# Reshaping a nanobody against an archaeal DUF3892 protein

The starting design is a 126-residue nanobody, modelled against strands and loops of a DUF3892 domain-containing protein from Archaea.

Target sequence: MAKWADYLISEVKYGKNHLIEEVKFHTDVDGVISEPKMVDRSQIAHNVKNGKTYRIIFHSLKGWKLGNLINVLRVSGDYFIRIDKNKVDRDFLGQIPEF

Starting design: EVQLVESGGGLVQAGGSLRLFCAASGFTISDSLMAWLRQAPGKRREWVADIISSGDANYADSVKDRFTISRDNAKNTVSLQMNSLKPEDTAIYFCARLVLGPISPNSRGGRFKIYWGQGTQVTVSS

Backbone model:
């Protein structure tokens, strides 16, 4: 079976300068979506650098829907985590719930 | 009944272009994530591109800037424009629909299901 992403992000906590502090993420184990776990910004960037993929999921009245893949973009010697390709000095995971 | 039928594959020389089509029936394509995957001989299926319900597209690094996924909601079709083709793009290309089931607030699980077409062969000669 094809796997759309290694990790699915359902919620985000932004901290200073609109950088991700933590996310709630899930895994897909043989078609079953796991309970959420927490991971911080540096671990997300590390996992992406090592070939892991993250995708947003969001809730609708008819259930959960799959959203965009996450990109780690280099800007002025730093990195930023975004669902788009805009090279700006802020993280952005779209309109998923904040905690 | 959900059905996905791919077409547009064939033999093309390196540097050439092909456009693949996926005709969907039994559901409205804008309600789901629609994807193209490919399988080269002796390899696992790999994700190539997808288009989510909002219309945003995502691509594997290996095809970024060469391939374009699009959809036509009126015709209920998804297409994949493939440019600057390389021999390593040789594969059977599959159209897929991914439906993600509910994920409870208490993480009591959702399930997803993948619907596949039969695939269309793309062969890129050097």
């Amino acid at each position: 079976m094809a796997k759309w992403a290694d990790y699915l992000i359902s919620e985000v906590k932004y901290g200073k300068n609109h950088l991700i502090e933590e996310v709630k993420f899930h895994t897909d184990v043989d078609g079953v979506i796991s309970e959420p776990k927490m991971v911080d910004r540096s671990q997300i960037a590390h996992n992406v650098k090592n070939g892991k993929t993250y995708r947003i999921i969001f809730h609708s009245l008819k259930g959960w829907k799959l959203g965009n893949l996450i990109n780690v973009l280099r800007v002025s010697g730093d990195y930023f985590i975004r669902i788009d390709k805009n090279k700006v000095d802020r993280d952005f995971l779209g309109q998923i719930p904040e905690f | 009944e959900v059905q996905l039928v791919e077409s547009g594959g064939g033999l093309v020389q390196a540097g050439g272009s092909l456009r693949l089509f996926c005709a969907a029936s039994g559901f409205t394509i804008s309600d789901s994530l629609m994807a193209w995957l490919r399988q080269a001989p002796g390899k696992r299926r790999e994700w190539v591109a997808d288009i989510i319900s909002s219309g945003d597209a995502n691509y594997a690094d290996s095809v970024k800037d060469r391939f374009t996924i699009s959809r036509d909601n009126a015709k209920n079709t998804v297409s994949l424009q493939m440019n600057s083709l390389k021999p390593e793009d040789t594969a059977i290309y599959f159209c897929a629909r991914l439906v993600l089931g509910p994920i409870s607030p208490n993480s009591r699980g959702g399930r997803f299901k993948i619907y596949w077409g039969q695939g269309t062969q793309v062969t890129v000669s050097s």

All structures and effects on binding described here come from computational prediction, not from laboratory measurement. Residues are numbered sequentially along each chain, without an antibody numbering scheme.

The binder uses its framework and all three binding loops, CDR1 to CDR3. Its Leu33, Ala35, Leu37, Trp47, Leu98 and Ile114 gather around target Trp4, while its Leu100 rests on a hydrophobic patch formed by target Ile33, Ile57, Trp64 and Leu66. CDR2 supplies polar contacts: Asp50 forms a salt bridge with target Arg55, and Asp56 and Asn58 hydrogen-bond to target Asn68.

Each step makes substitutions in the reference, meaning the best design so far, and is judged against it.

## Step 1: S53P

Which tag fits the S53P variant: better, worse or tie?

Prediction: Worse. Ser53 in the binder's CDR2 only grazes target Phe58 and Lys65, yet the proline variant cannot be placed reliably on the target. Proline restricts the backbone and removes an amide hydrogen, so it may distort the loop. Serine stays.

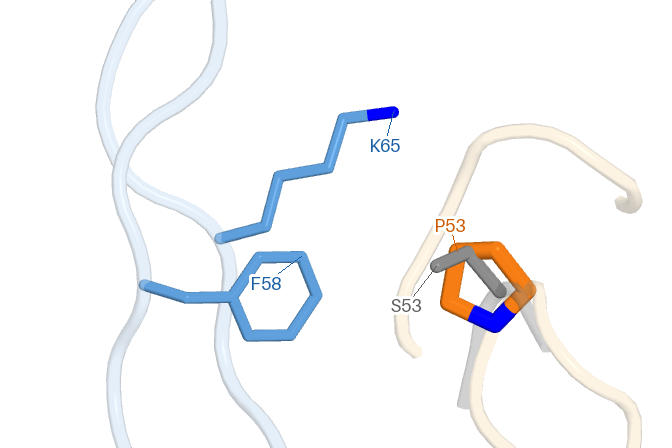
S53P beside target Phe58 and Lys65, with the old side chain gray, the new one orange and target residues blue. Each close-up shows one of several predicted models, with close polar atoms joined by dashes; the text counts only contacts that most of the models share.

## Step 2: D50N

Is it true that D50N would leave binding unaffected?

Prediction: No, binding would drop. Binder Asp50 pairs with the positive charge of target Arg55, and with asparagine no dependable binding arrangement emerges. Asparagine is similar in size but neutral, which suggests that the charge matters. Aspartate is retained.

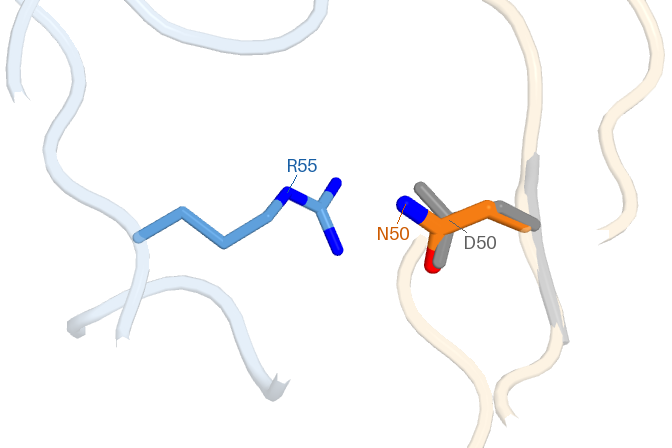
D50N next to target Arg55.

## Step 3: L100F

How does L100F affect recognition of the target?

Prediction: Recognition suffers. Leu100 in CDR3 lies against target Ile33, Ile57, Trp64 and Leu66. Phenylalanine is also hydrophobic, but its broad, rigid ring may fit this patch poorly, though the variant's placement is too uncertain to show a clash. The reference stands.

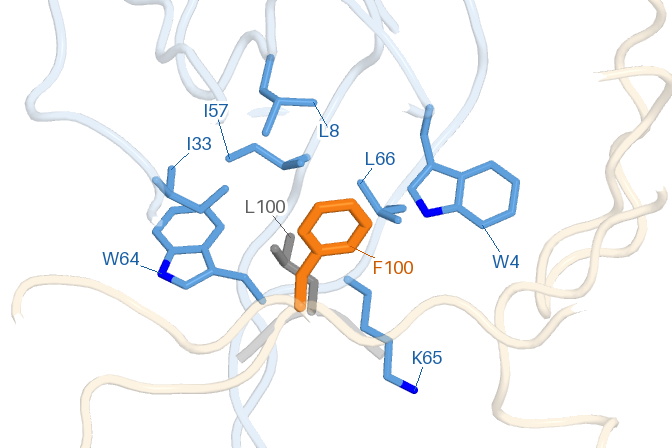
L100F among target Ile33, Ile57, Trp64 and Leu66.

## Step 4: L100Y, I103F, S107N and F112H

Is the variant with L100Y, I103F, S107N and F112H better, worse or tied?

Prediction: Worse. In the reference, binder Leu100, Ile103 and Phe112 all touch target Ile33, and binder Ser107 meets target Glu35. The variant has no trustworthy pose. Added bulk and polarity may disrupt this largely hydrophobic CDR3 surface, but no single substitution can be blamed, and none is kept.

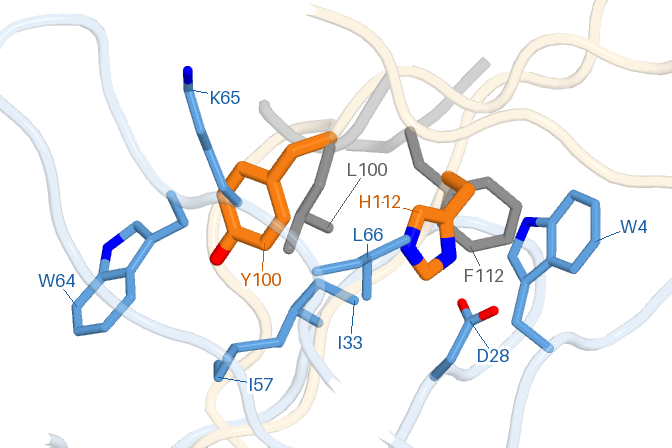
F112H and L100Y with target Asp28, Ile33, Trp64 and Leu66.

## Step 5: I114W

Would binding be unaffected by I114W?

Prediction: Yes, essentially unaffected. Ile114 in CDR3 leans on target Trp4. Tryptophan keeps that contact and also reaches target Met1, so there seems to be room for a large ring but little reward for it. The reference keeps isoleucine.

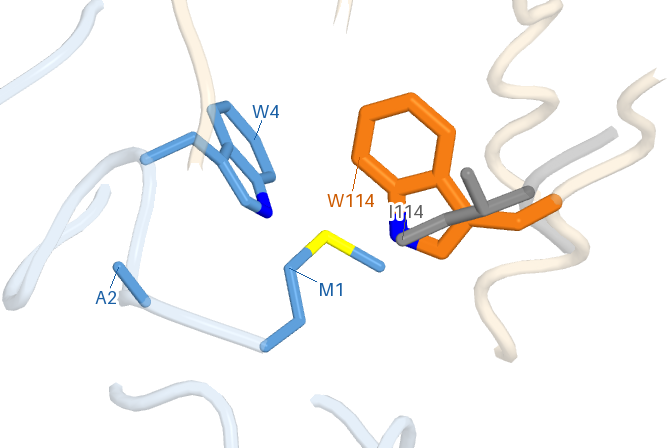
I114W near target Met1, Ala2 and Trp4.

## Step 6: L100A and F112N

Can you help me understand what L100A and F112N do to recognition?

Prediction: Recognition suffers. Binder Leu100 covers the hydrophobic patch, and binder Phe112 lies against target Asp28, Gly31 and Ile33. A methyl group and a small polar amide probably leave much of that surface uncovered, although the variant's contacts cannot be read with confidence. Both substitutions are dropped.

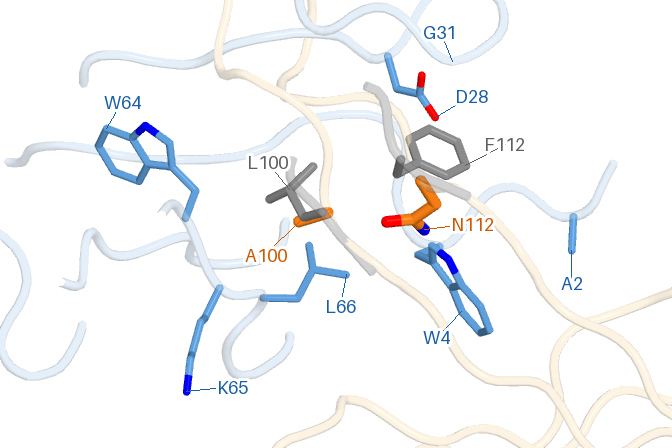
F112N and L100A with target Asp28, Gly31, Trp64 and Leu66.

## Step 7: D31N, D56S, S107G and G110V

Better, worse or tie: where does the combination of D31N, D56S, S107G and G110V fall?

Prediction: Worse. In the reference, binder Asp31 brushes target Lys65, Asp56 hydrogen-bonds to target Asn68, Ser107 touches target Glu35, and Gly110 shares a backbone hydrogen bond with target Ile33. The variant finds no reliable position. Shortening Asp56 could cost its hydrogen bond, but the four effects cannot be separated. The reference is unchanged.

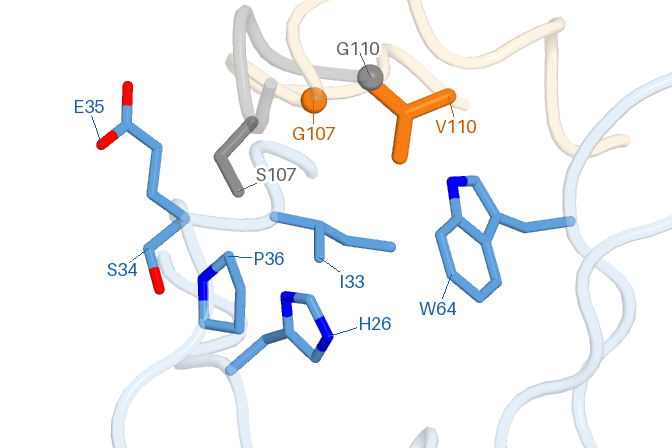
G110V and S107G near target Ile33, Glu35 and Trp64.

## Step 8: L33M, I52H, S53F and L98F

Is it true that L33M, I52H, S53F and L98F together would leave binding as it is?

Prediction: No, binding would weaken. Binder Leu33 and Leu98 both contact target Trp4 and Leu66. In CDR2, Ile52 lies over target Gly67 and Asn68, with Ser53 at the rim. Longer or bulkier replacements may crowd these surfaces, though there is no convincing pose to confirm it. None is carried forward.

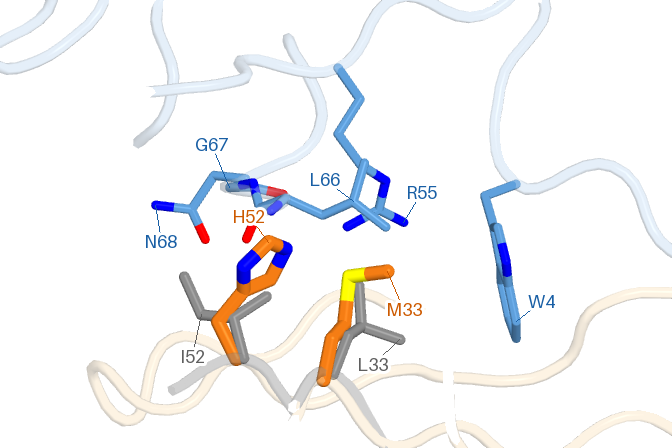
I52H and L33M with target Trp4, Leu66, Gly67 and Asn68.

## Step 9: G110L

What does G110L do to recognition of the target?

Prediction: Recognition improves greatly. Gly110 in CDR3 holds target Ile33 through a backbone hydrogen bond. Leucine preserves that bond and adds a side chain that settles against target Ile33 and Trp64, plausibly burying them more effectively.

The loop's other contacts shift too: binder Ile103 leaves those same two residues, and binder Arg111 gains contact with target Val32. The G110L variant becomes the reference.

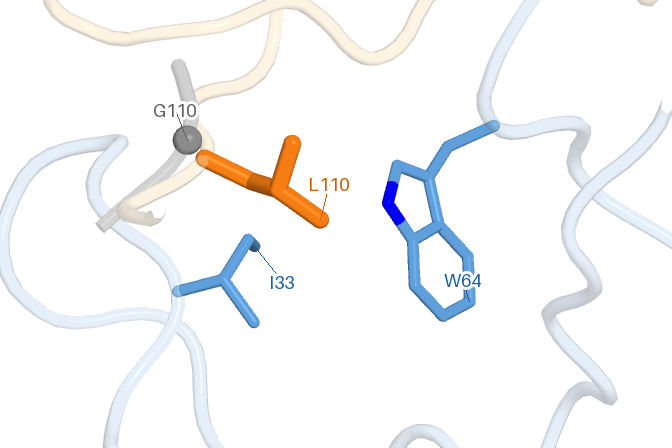
G110L beside target Ile33 and Trp64.

## Step 10: L100I and I114V

How would you tag L100I with I114V: better, worse or tie?

Prediction: Far better. Binder Ile100 still meets target Ile33, Trp64 and Leu66, but trades target Ile57 for Lys65. The smaller binder Val114 stays on target Trp4, while binder Leu37 loses touch with target Ala2 and Trp4.

Both new side chains are hydrophobic and branch close to the backbone, so a subtle improvement in fit is possible, but the contacts do not explain so large a gain. Both substitutions join G110L in the reference.

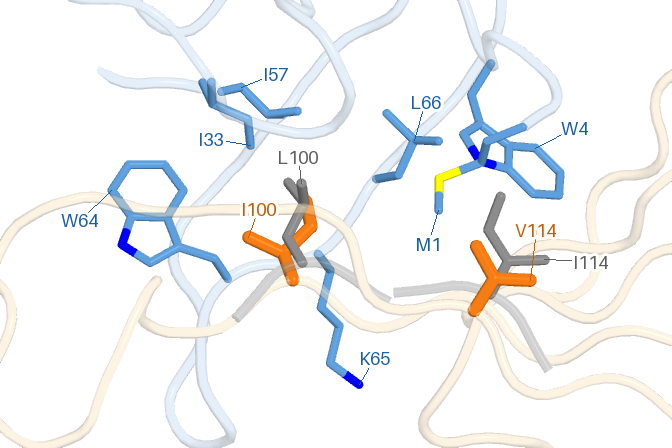
L100I and I114V with target Trp4, Ile33, Ile57, Trp64, Lys65 and Leu66.

## Step 11: I29V and S32A

Would I29V and S32A leave binding unaffected?

Prediction: Yes, essentially. Neither CDR1 position makes lasting contact with the target before or after, which probably explains why these small trims make little difference. They are not adopted.

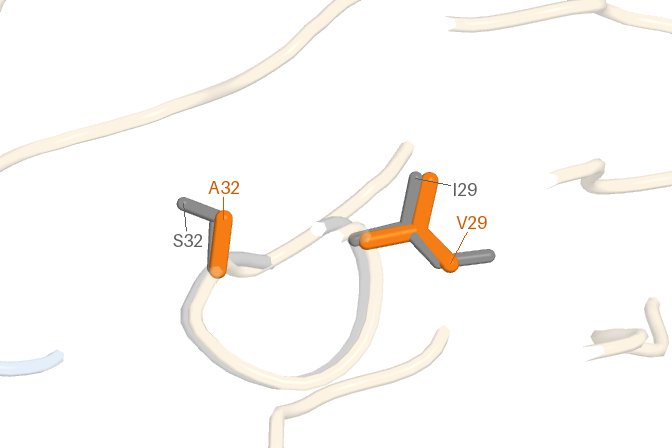
S32A and I29V in the binder, with no target residue near enough to draw.

## Step 12: L98D and F112L

How does recognition respond to L98D and F112L?

Prediction: Recognition suffers badly. Binder Leu98 sits on target Trp4 and Leu66. In the current reference, binder Phe112 also touches both, along with target Leu8, Asp28, Gly31 and Ile33. The variant cannot be positioned with confidence. Burying aspartate's charge is likely to be costly, and leucine may cover less than the ring it replaces. Neither is kept.

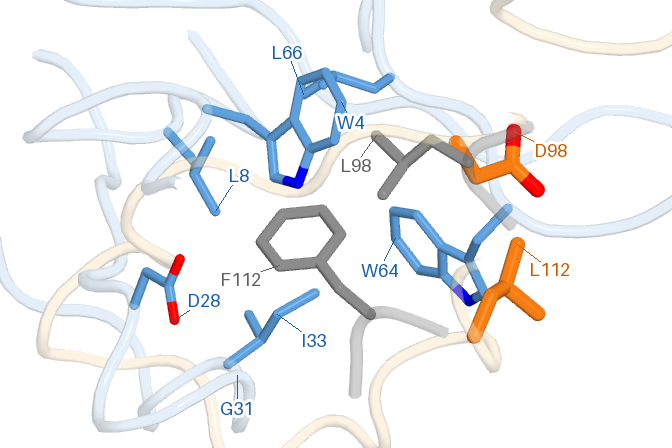
F112L and L98D among target Trp4, Leu8, Ile33 and Leu66.

## Step 13: D31Y

Does D31Y rate as better, worse or a tie?

Prediction: Far worse. Asp31 in CDR1 now rests against target Lys62 and forms a salt bridge with it. Tyrosine loses both interactions, keeping only a backbone hydrogen bond with target Lys65. Binder Ala35 and Phe112 also lose target Trp4, and binder Ile100 loses target Ile33, suggesting that the substitution unsettles the wider interface. Aspartate stays.

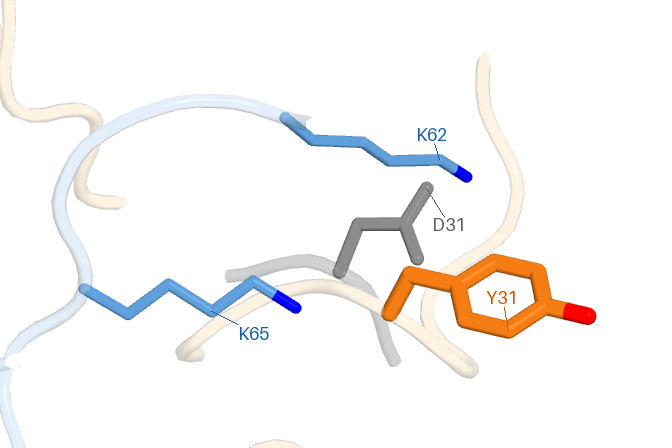
D31Y beside target Lys62 and Lys65.

## Step 14: I52L, S53D, G101V and R111K

Is binding left unchanged by I52L, S53D, G101V and R111K?

Prediction: No, binding would rise. Binder Leu52 keeps isoleucine's contacts with target Gly67 and Asn68. Where serine only skims target Phe58, binder Asp53 forms a salt bridge with target Lys65. Binder Lys111 rests on target Val32, which arginine only brushes in the reference, and position 101 has no steady contact either way. Binder Leu37 also regains target Trp4.

Charge pairing and closer packing could each contribute, so the credit belongs to the set. All four enter the reference.

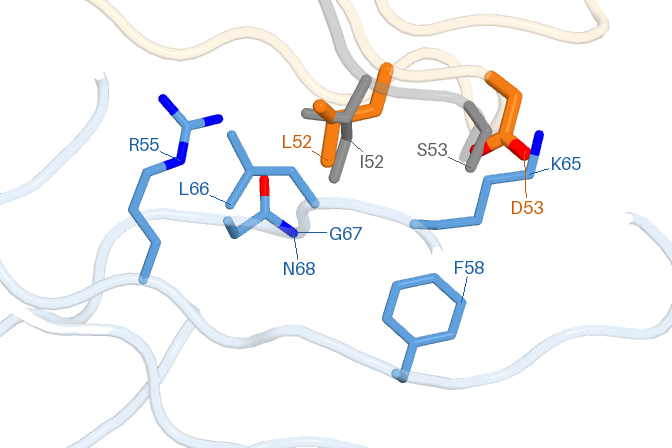
I52L and S53D with target Phe58, Lys65, Gly67 and Asn68.

## Step 15: I100K

Could you explain the effect of I100K on recognition?

Prediction: Recognition suffers severely. Binder Ile100 nestles among target Ile33, Trp64, Lys65 and Leu66, whereas the lysine variant has no reliable pose. A positive charge is probably unwelcome on a hydrophobic patch next to another lysine. Isoleucine remains.

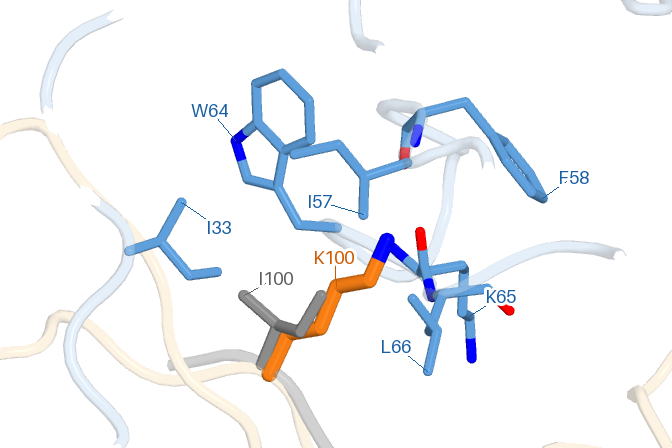
I100K among target Ile33, Trp64, Lys65 and Leu66.

## Step 16: D31W, A35Y, F112T and V114K

Which tag suits D31W, A35Y, F112T and V114K together: better, worse or tie?

Prediction: Far worse. Binder Trp31 touches target Lys62 but cannot replace aspartate's salt bridge, and binder Tyr35 has less contact with target Trp4 than alanine does. Binder Thr112 keeps the backbone bond to target Gly31, but of phenylalanine's broad footprint only the packing against target Ile33 survives. Binder Lys114 exchanges valine's contact with target Trp4 for a salt bridge to target Asp28.

Elsewhere, binder Leu33, Arg45 and Trp47 lose their contacts with target Leu66, Ala2 and Trp4, respectively. The new charge pair apparently cannot offset so much lost packing, and the reference stands.

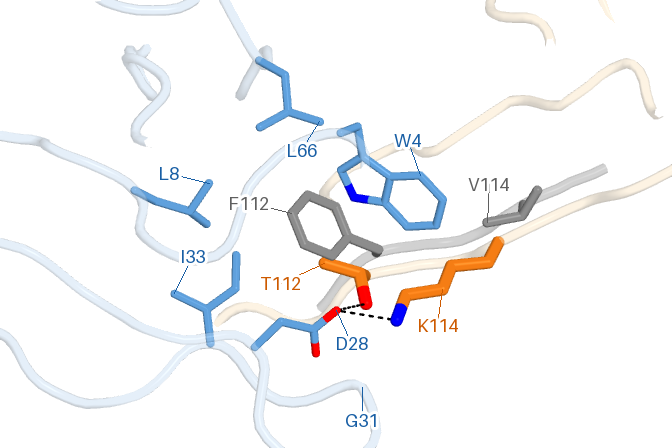
F112T and V114K with target Trp4, Asp28, Gly31 and Ile33.

## Step 17: M34I and D53S

Is it true that M34I and D53S would leave binding unaffected?

Prediction: Yes, essentially unaffected. Binder position 34 makes no steady target contact with either side chain. Restoring binder Ser53 reduces the salt bridge with target Lys65 to a glancing touch. Unless M34I compensates, that bridge seems dispensable and is unlikely to explain step 14 alone. The reference keeps Met34 and Asp53.

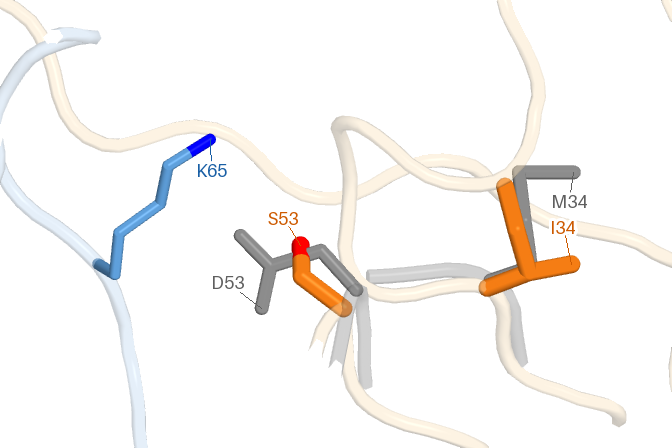
D53S and M34I, shown with target Lys65.

## The final design

The best design comes from step 14 and carries I52L, S53D, L100I, G101V, G110L, R111K and I114V. It is predicted to bind far better than the start, and its interface is modelled with confidence.

Final design: EVQLVESGGGLVQAGGSLRLFCAASGFTISDSLMAWLRQAPGKRREWVADILDSGDANYADSVKDRFTISRDNAKNTVSLQMNSLKPEDTAIYFCARLVIVPISPNSRGLKFKVYWGQGTQVTVSS

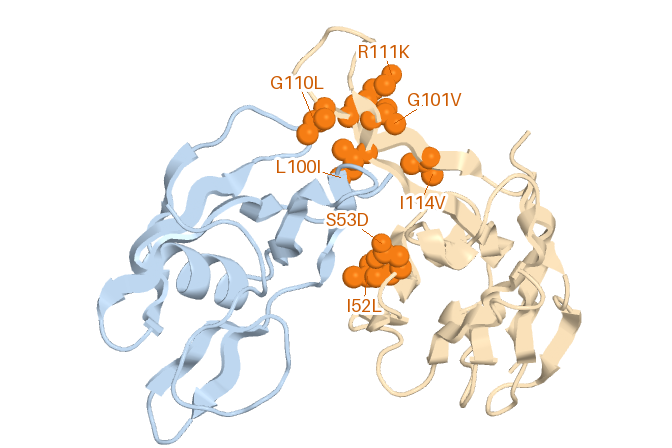
The whole final complex, with the target pale blue, the binder pale orange and side chains that differ from the start as orange spheres.

## What this target wants from a binder

The predictions favor closely fitted hydrophobic cover over target Trp4, Ile33, Trp64 and Leu66. On the binder, that means leucine at 110, the only gain traced to a single substitution, together with Leu98, the broad ring of Phe112 and a medium aliphatic side chain at 100. Ile100 and Val114 are favored as a pair, while small Ala35 and framework Leu37 and Trp47 help enclose target Trp4.

Around this core, the predictions favor aspartate at binder positions 31 and 50, facing target Lys62 and Arg55, while the charge at 53 appears optional. The best model also retains CDR2 hydrogen bonds to target Asn68 and CDR3 backbone bonds to target Gly31 and Ile33.

They disfavor phenylalanine or lysine at binder position 100, proline at 53, asparagine at 50 and tyrosine at 31. Charge at 98 and smaller side chains at 112 also look risky, although that evidence comes only from combined substitutions.